The starting design was a 70-residue minibinder that lay with its second and third helices against ubc-12, the NEDD8-conjugating enzyme of Caenorhabditis elegans. All structures and binding effects described here were computed, not measured.

Target sequence: MFNLQKRINGNNEDGRYLETRIAVRDKLLAQELQQLETALRDQKQKLWHLEVPSTSCLHELELTVTPQEGIYRGGKFRFKITVPPEYNNVPPVVKCLTKVWHPNINEDGSICLSILRQNSLDQYGWRPTRNLTDVVHGLVSLFNDLMDFNDALNIQAAQMWSQNRESFNHRVREYISRYC

Starting binder sequence: PSPFERRAARLLRLARNNPDAREYVETGRARYREMVQAVEDGDSEIADEFLEEFAEPLLNTAQEILRRAQ

In silico complex, binder last:
Amino acid sequence: MFNLQKRINGNNEDGRYLETRIAVRDKLLAQELQQLETALRDQKQKLWHLEVPSTSCLHELELTVTPQEGIYRGGKFRFKITVPPEYNNVPPVVKCLTKVWHPNINEDGSICLSILRQNSLDQYGWRPTRNLTDVVHGLVSLFNDLMDFNDALNIQAAQMWSQNRESFNHRVREYISRYC
Amino acid sequence: PSPFERRAARLLRLARNNPDAREYVETGRARYREMVQAVEDGDSEIADEFLEEFAEPLLNTAQEILRRAQ
């Protein structure tokens, strides 16, 4: 509420506050990326891989999810993760870079995933106890067995899922063949 | 142990059967360790941020969760 908006273009104190926030975010990222590296090494099947395209820019990450079973098996789904200076009080921003036929991923790359909702009053949204490992697991879970989609982002995919699973599965496989 | 660490240990005992509160306490302890590291690195502004804006508020939230569960 009051973290201060007090003016970023204030004097040296306002500039130092922003620098402190960025330094805190970067220190959290360095720690969390080490945790993710351990999780990557411990995988029995390669379900995901995370890259940091520039080591001088830890806040821009690329995640590739490679489901090993189910309708999305054999796909390669890339995501761009951008971590803002207010992290970890806010979630990272995530976009899907791969076209996929999925009820909760639009063709423009927008994603519906509860852990990424800021200011949620329920226990499923973003909380300051969450971290990048939670985000990666949430993104991987989008490709687990699909369930009911009352609040789907891609309504056509959700309707196809509920009304004609064979057509849904076929289009998922066509998208994987074409865009992965 | 510091006053923060003693408070965290007490809250963990009170939260033995409350996973939500335990999650907040454990995260607060992790932020406190970042504060200790920042002090060792000579960066008092980062250390202050970890303690005041992250670690202590997480223990406060855990305490409130436990209070509501009573």

On binder helix 2, Asp20, Glu23, Tyr24 and Thr27 met the target loop carrying Arg127 and Thr129, while Arg31 and Glu34 reached the target's Leu28 and Gln31. On helix 3, Glu45 and Glu49 formed salt bridges with target Arg16 and Arg21. The binder's Ile46, Phe50 and Phe54 covered a helical patch of target Ala23, Val24, Lys27 and Leu28, and its Leu58 rested on target Pro128.

The predicted interaction of the F54W mutant lost much of its strength against the starting design. Binder Phe54 had sat against target Val24, whereas the mutant could not be placed reliably. The larger indole may not have fitted, though no dependable contacts could confirm this.

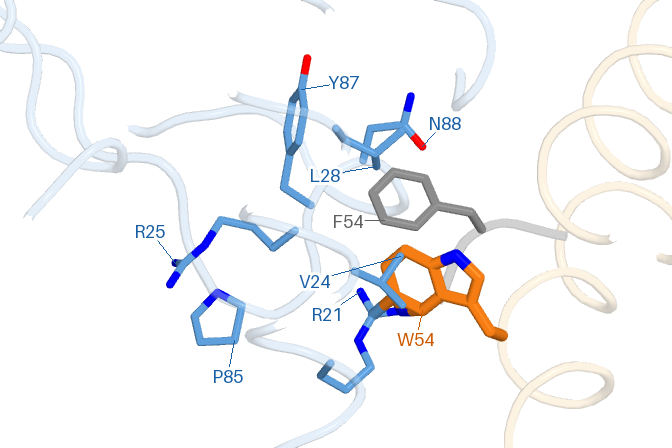
F54W near target Arg21, Val24 and Leu28, with the old binder laid onto the new pose (old side chain gray, new one orange, target residues blue). Each close-up shows one of several predicted models, with close polar atoms joined by dashes; a bond that most other predictions lack is treated as absent in the text.

Modelled binding after D20L+Y24F+T27G deteriorated sharply from the start. Binder Asp20 had paired with target Arg127, Tyr24 had lain against Arg127 and Thr129, and Thr27 had touched Thr129. No trustworthy pose remained, and the blame could not be divided among the mutations.

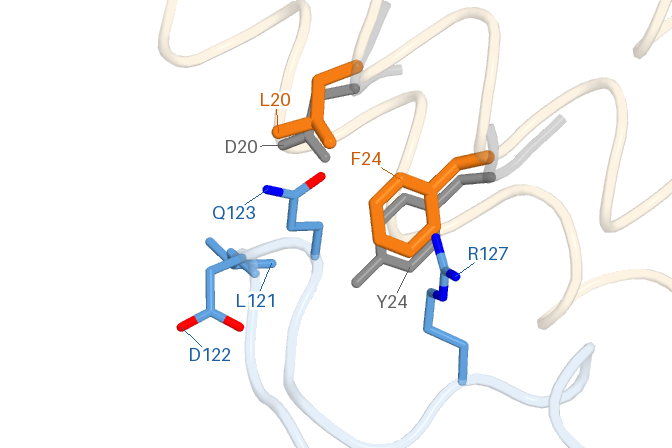
Y24F and D20L near target Asp122, Gln123 and Arg127, with the old binder overlaid on the new pose.

As I read the prediction, E23Y was a large loss for binding. Binder Glu23 had contacted and hydrogen-bonded to target Thr129, but tyrosine left the placement uncertain. A bulky neutral ring was presumably a poor substitute for a carboxylate beside this arginine-bearing loop.

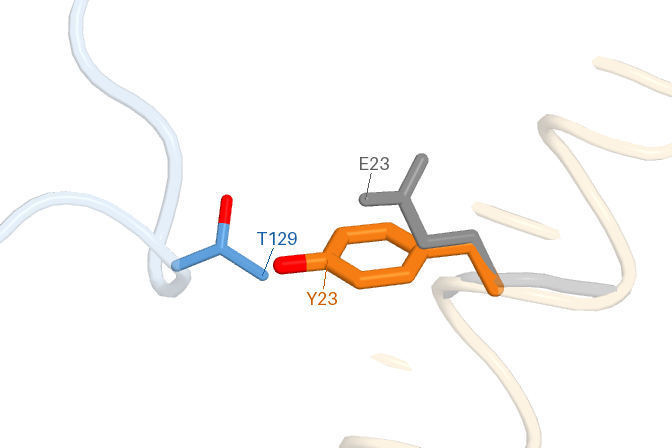
E23Y beside target Thr129, with the old binder overlaid on the new pose.

For D20W+T27N+F54Q against this target, the computed verdict was probably unfavorable. Binder Trp20 lost the salt bridge and only grazed target Leu121, Asp122 and Arg127. Binder Asn27 kept the contact with target Thr129, while Gln54 merely brushed the Val24 patch, and the pose moved. Lost charge pairing and lost packing could both have contributed. The start remained the working design.

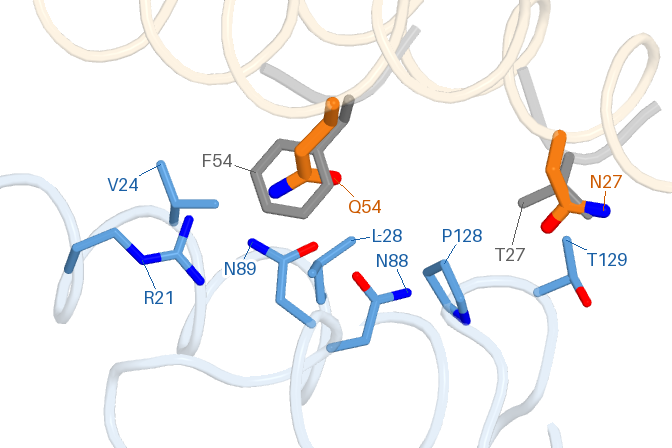
F54Q and T27N with target Val24, Leu28, Pro128 and Thr129.

Taken on its own, E49H appeared to favor binding in the model. Binder Glu49 had paired with target Arg21 and touched Val24. Histidine gave up the salt bridge but nestled among target Tyr17, Thr20, Arg21 and Val24, suggesting that broad ring packing was worth more here than the charge. Elsewhere, binder Glu23 gained a salt bridge to target Arg127. This mutant became the working design.

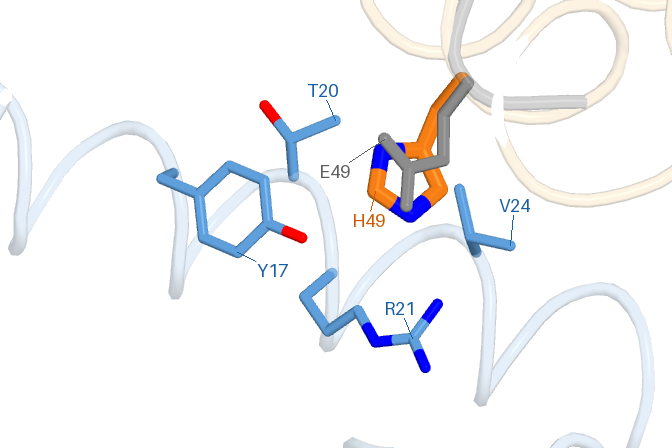
E49H with target Tyr17, Thr20, Arg21 and Val24.

The interaction made by the D41E mutant kept the predicted strength of the working design. On binder helix 2, Asp41 had scarcely reached target Lys27, and the longer glutamate formed a salt bridge with it. Binder Glu45 meanwhile lost a hydrogen bond to target Thr20, perhaps offsetting the gain. The mutation was not kept.

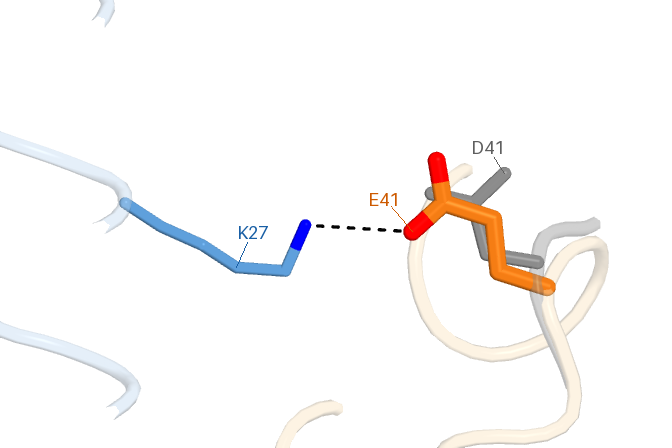
D41E beside target Lys27.

Computed binding after E45D improved slightly. In the working design, binder Glu45 had leaned on target Arg16 and hydrogen-bonded to Thr20. Aspartate made a salt bridge with that arginine instead, so the shorter side chain may have placed its charge better. E45D was carried forward alongside E49H.

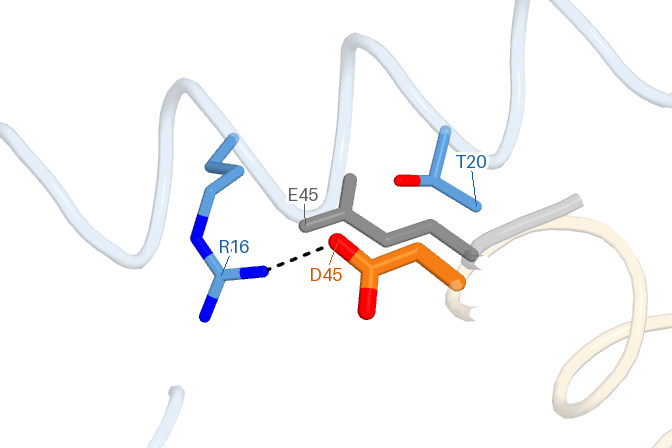
E45D with target Arg16 and Thr20.

To my eye, I46V was a non-event for predicted binding. Binder Ile46 had touched target Ala23, Val24 and Lys27, whereas the smaller valine reached only Lys27. New salt bridges from binder Asp41 and Asp43 to that lysine may have compensated. The working design retained isoleucine.

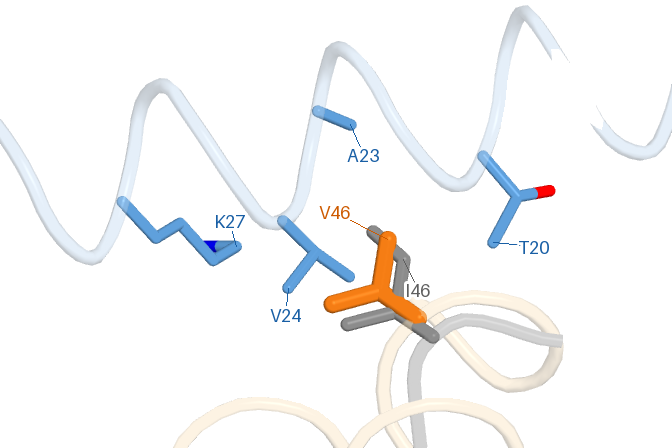
I46V with target Ala23, Val24 and Lys27.

R31M was modelled as unfavorable against this target. Both arginine and methionine lay against target Leu28, so the local contact did not explain the decline. Removing the charge may have acted indirectly, since binder Ile46 lost target Val24, and binder Glu53 and Phe54 lost target Asn89. Arginine stayed.

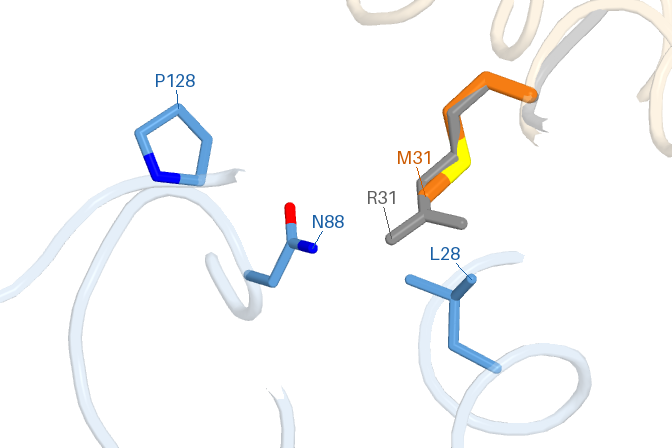
R31M with target Leu28, Asn88 and Pro128.

By itself, F54S appeared binding-neutral in the prediction. Binder Phe54 had covered target Val24, Leu28 and Asn89, while serine made no lasting contact, and several other helix 3 contacts also disappeared. The contacts did not account for this tolerance, but the ring seemed dispensable in this background. Serine was not adopted.

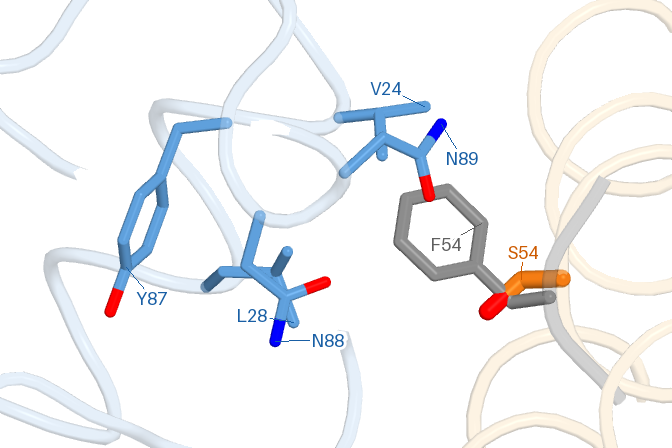
F54S with target Val24, Leu28 and Asn89.

The interaction made by the L58K mutant was predicted to be far weaker than that of the working design. Like leucine, the binder's lysine rested on target Pro128, and it added a hydrogen bond to Asn89. However, binder Tyr24 came away from target Arg127 and Thr129, and binder Thr27 from Thr129. A charge at this nonpolar contact may have disturbed the fit along the loop, and leucine was retained.

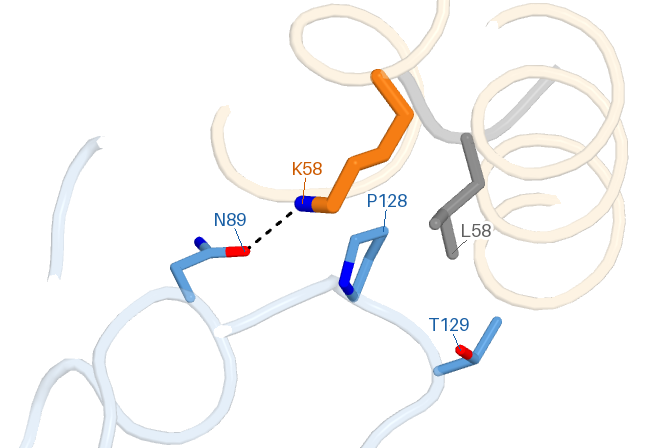
L58K with target Asn89, Pro128 and Thr129.

Expected binding after Y24F deteriorated severely. The binder's ring still met target Arg127 and Thr129 but left Pro128. The pose changed, and binder Asp20 and Glu23 both lost their salt bridges to target Arg127. Only a hydroxyl had been removed, so it may have helped seat the ring, although no hydrogen bond from it to the target had been seen. Tyrosine stayed.

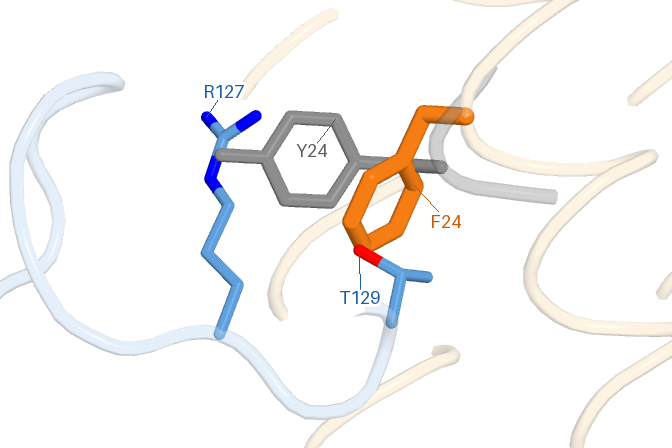
Y24F with target Arg127 and Thr129, with the old binder overlaid on the new pose.

The way I saw it, D20E was a heavy loss for modelled binding. Binder Asp20 had formed a salt bridge with target Arg127, but glutamate only skimmed that residue and Gln123. The binder shifted, and its Glu23 also lost the arginine. Since the charge was unchanged, side-chain length seemed to matter. The mutation was dropped.

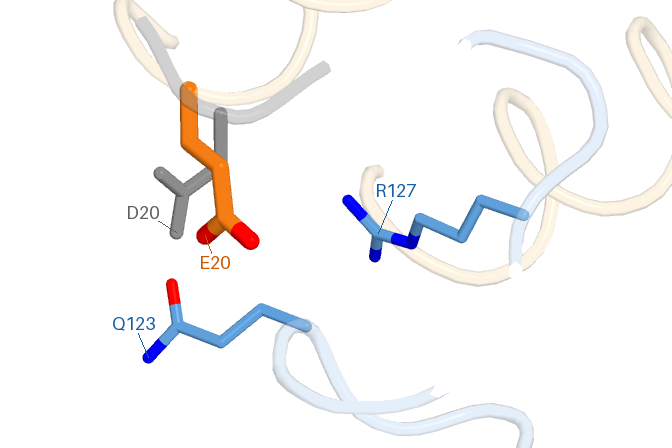
D20E with target Gln123 and Arg127, with the old binder overlaid on the new pose.

For E34D+S44P+F54M against this target, the prediction was favorable. Binder Asp34 preserved the hydrogen bond to target Gln31, and Met54 kept target Val24 while releasing Leu28 and Asn89. Binder position 44 had no stable target contact before or after, though proline can suit the start of a helix. Elsewhere, binder Asp41 paired with target Lys27, and His49 gained a hydrogen bond to target Arg21. No single mutation could be credited, and all three entered the working design.

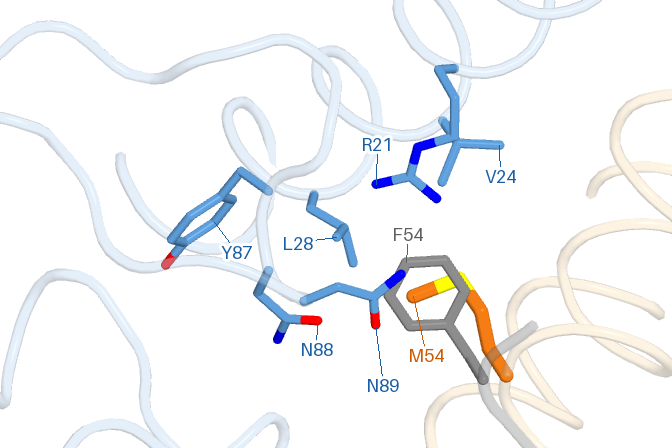
F54M with target Arg21, Val24, Leu28 and Asn89.

Taken as a set, E23R+Y24F+T27E appeared to strongly disfavor computed binding. Binder Arg23 lost the glutamate's hold on target Arg127 and Thr129, plausibly through charge repulsion. Binder Phe24 kept the ring's loop contacts and Glu27 added a hydrogen bond to target Thr129, yet the binder moved and its Asp34 lost target Gln31. Y24F had already been damaging alone, so the charge changes could not be judged separately. None was kept.

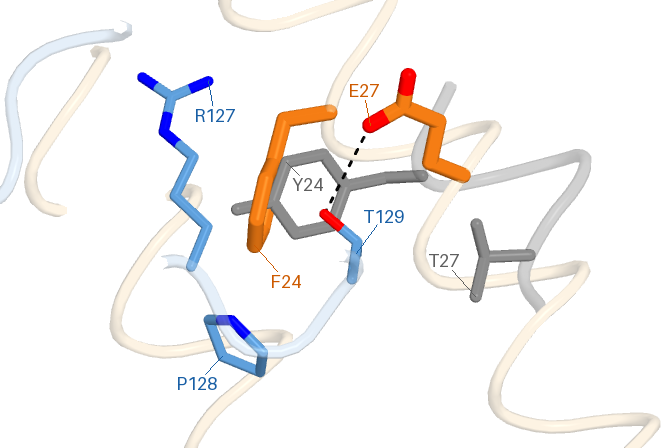
Y24F and T27E with target Arg127, Pro128 and Thr129.

The best design overall carried E34D+S44P+E45D+E49H+F54M. It had a confidently modelled interface and was predicted to bind far better than the start.

Final binder sequence: PSPFERRAARLLRLARNNPDAREYVETGRARYRDMVQAVEDGDPDIADHFLEEMAEPLLNTAQEILRRAQ

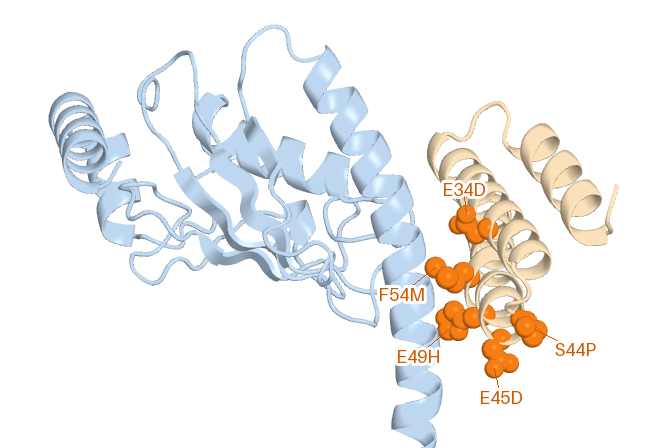
The whole final complex, with the target pale blue, the binder pale orange and the side chains that differ from the start as orange spheres.

The predictions favored a binder that held two parts of this target together. Against the target loop from Arg127 to Thr129, they preferred a short acid at binder position 20, glutamate at 23, tyrosine at 24 and nonpolar leucine at 58. Binder Thr27 also sat there but was never changed alone.

Against the target's helical face, they favored histidine at binder position 49, arginine over methionine at 31 and, slightly, aspartate at 45, although its salt bridge was not evident in the final interface. Nonpolar side chains at binder positions 46 and 50 and acids at 34 and 41 completed that surface. Valine was tolerated at 46 and glutamate at 41, while 54 accepted serine or, alongside other mutations, methionine.

The predictions argued against tryptophan at binder position 54, tyrosine at 23 and lysine at 58. They also warned against seemingly conservative changes facing the loop, where lengthening the binder's Asp20 or removing the hydroxyl of its Tyr24 was enough to weaken modelled binding greatly.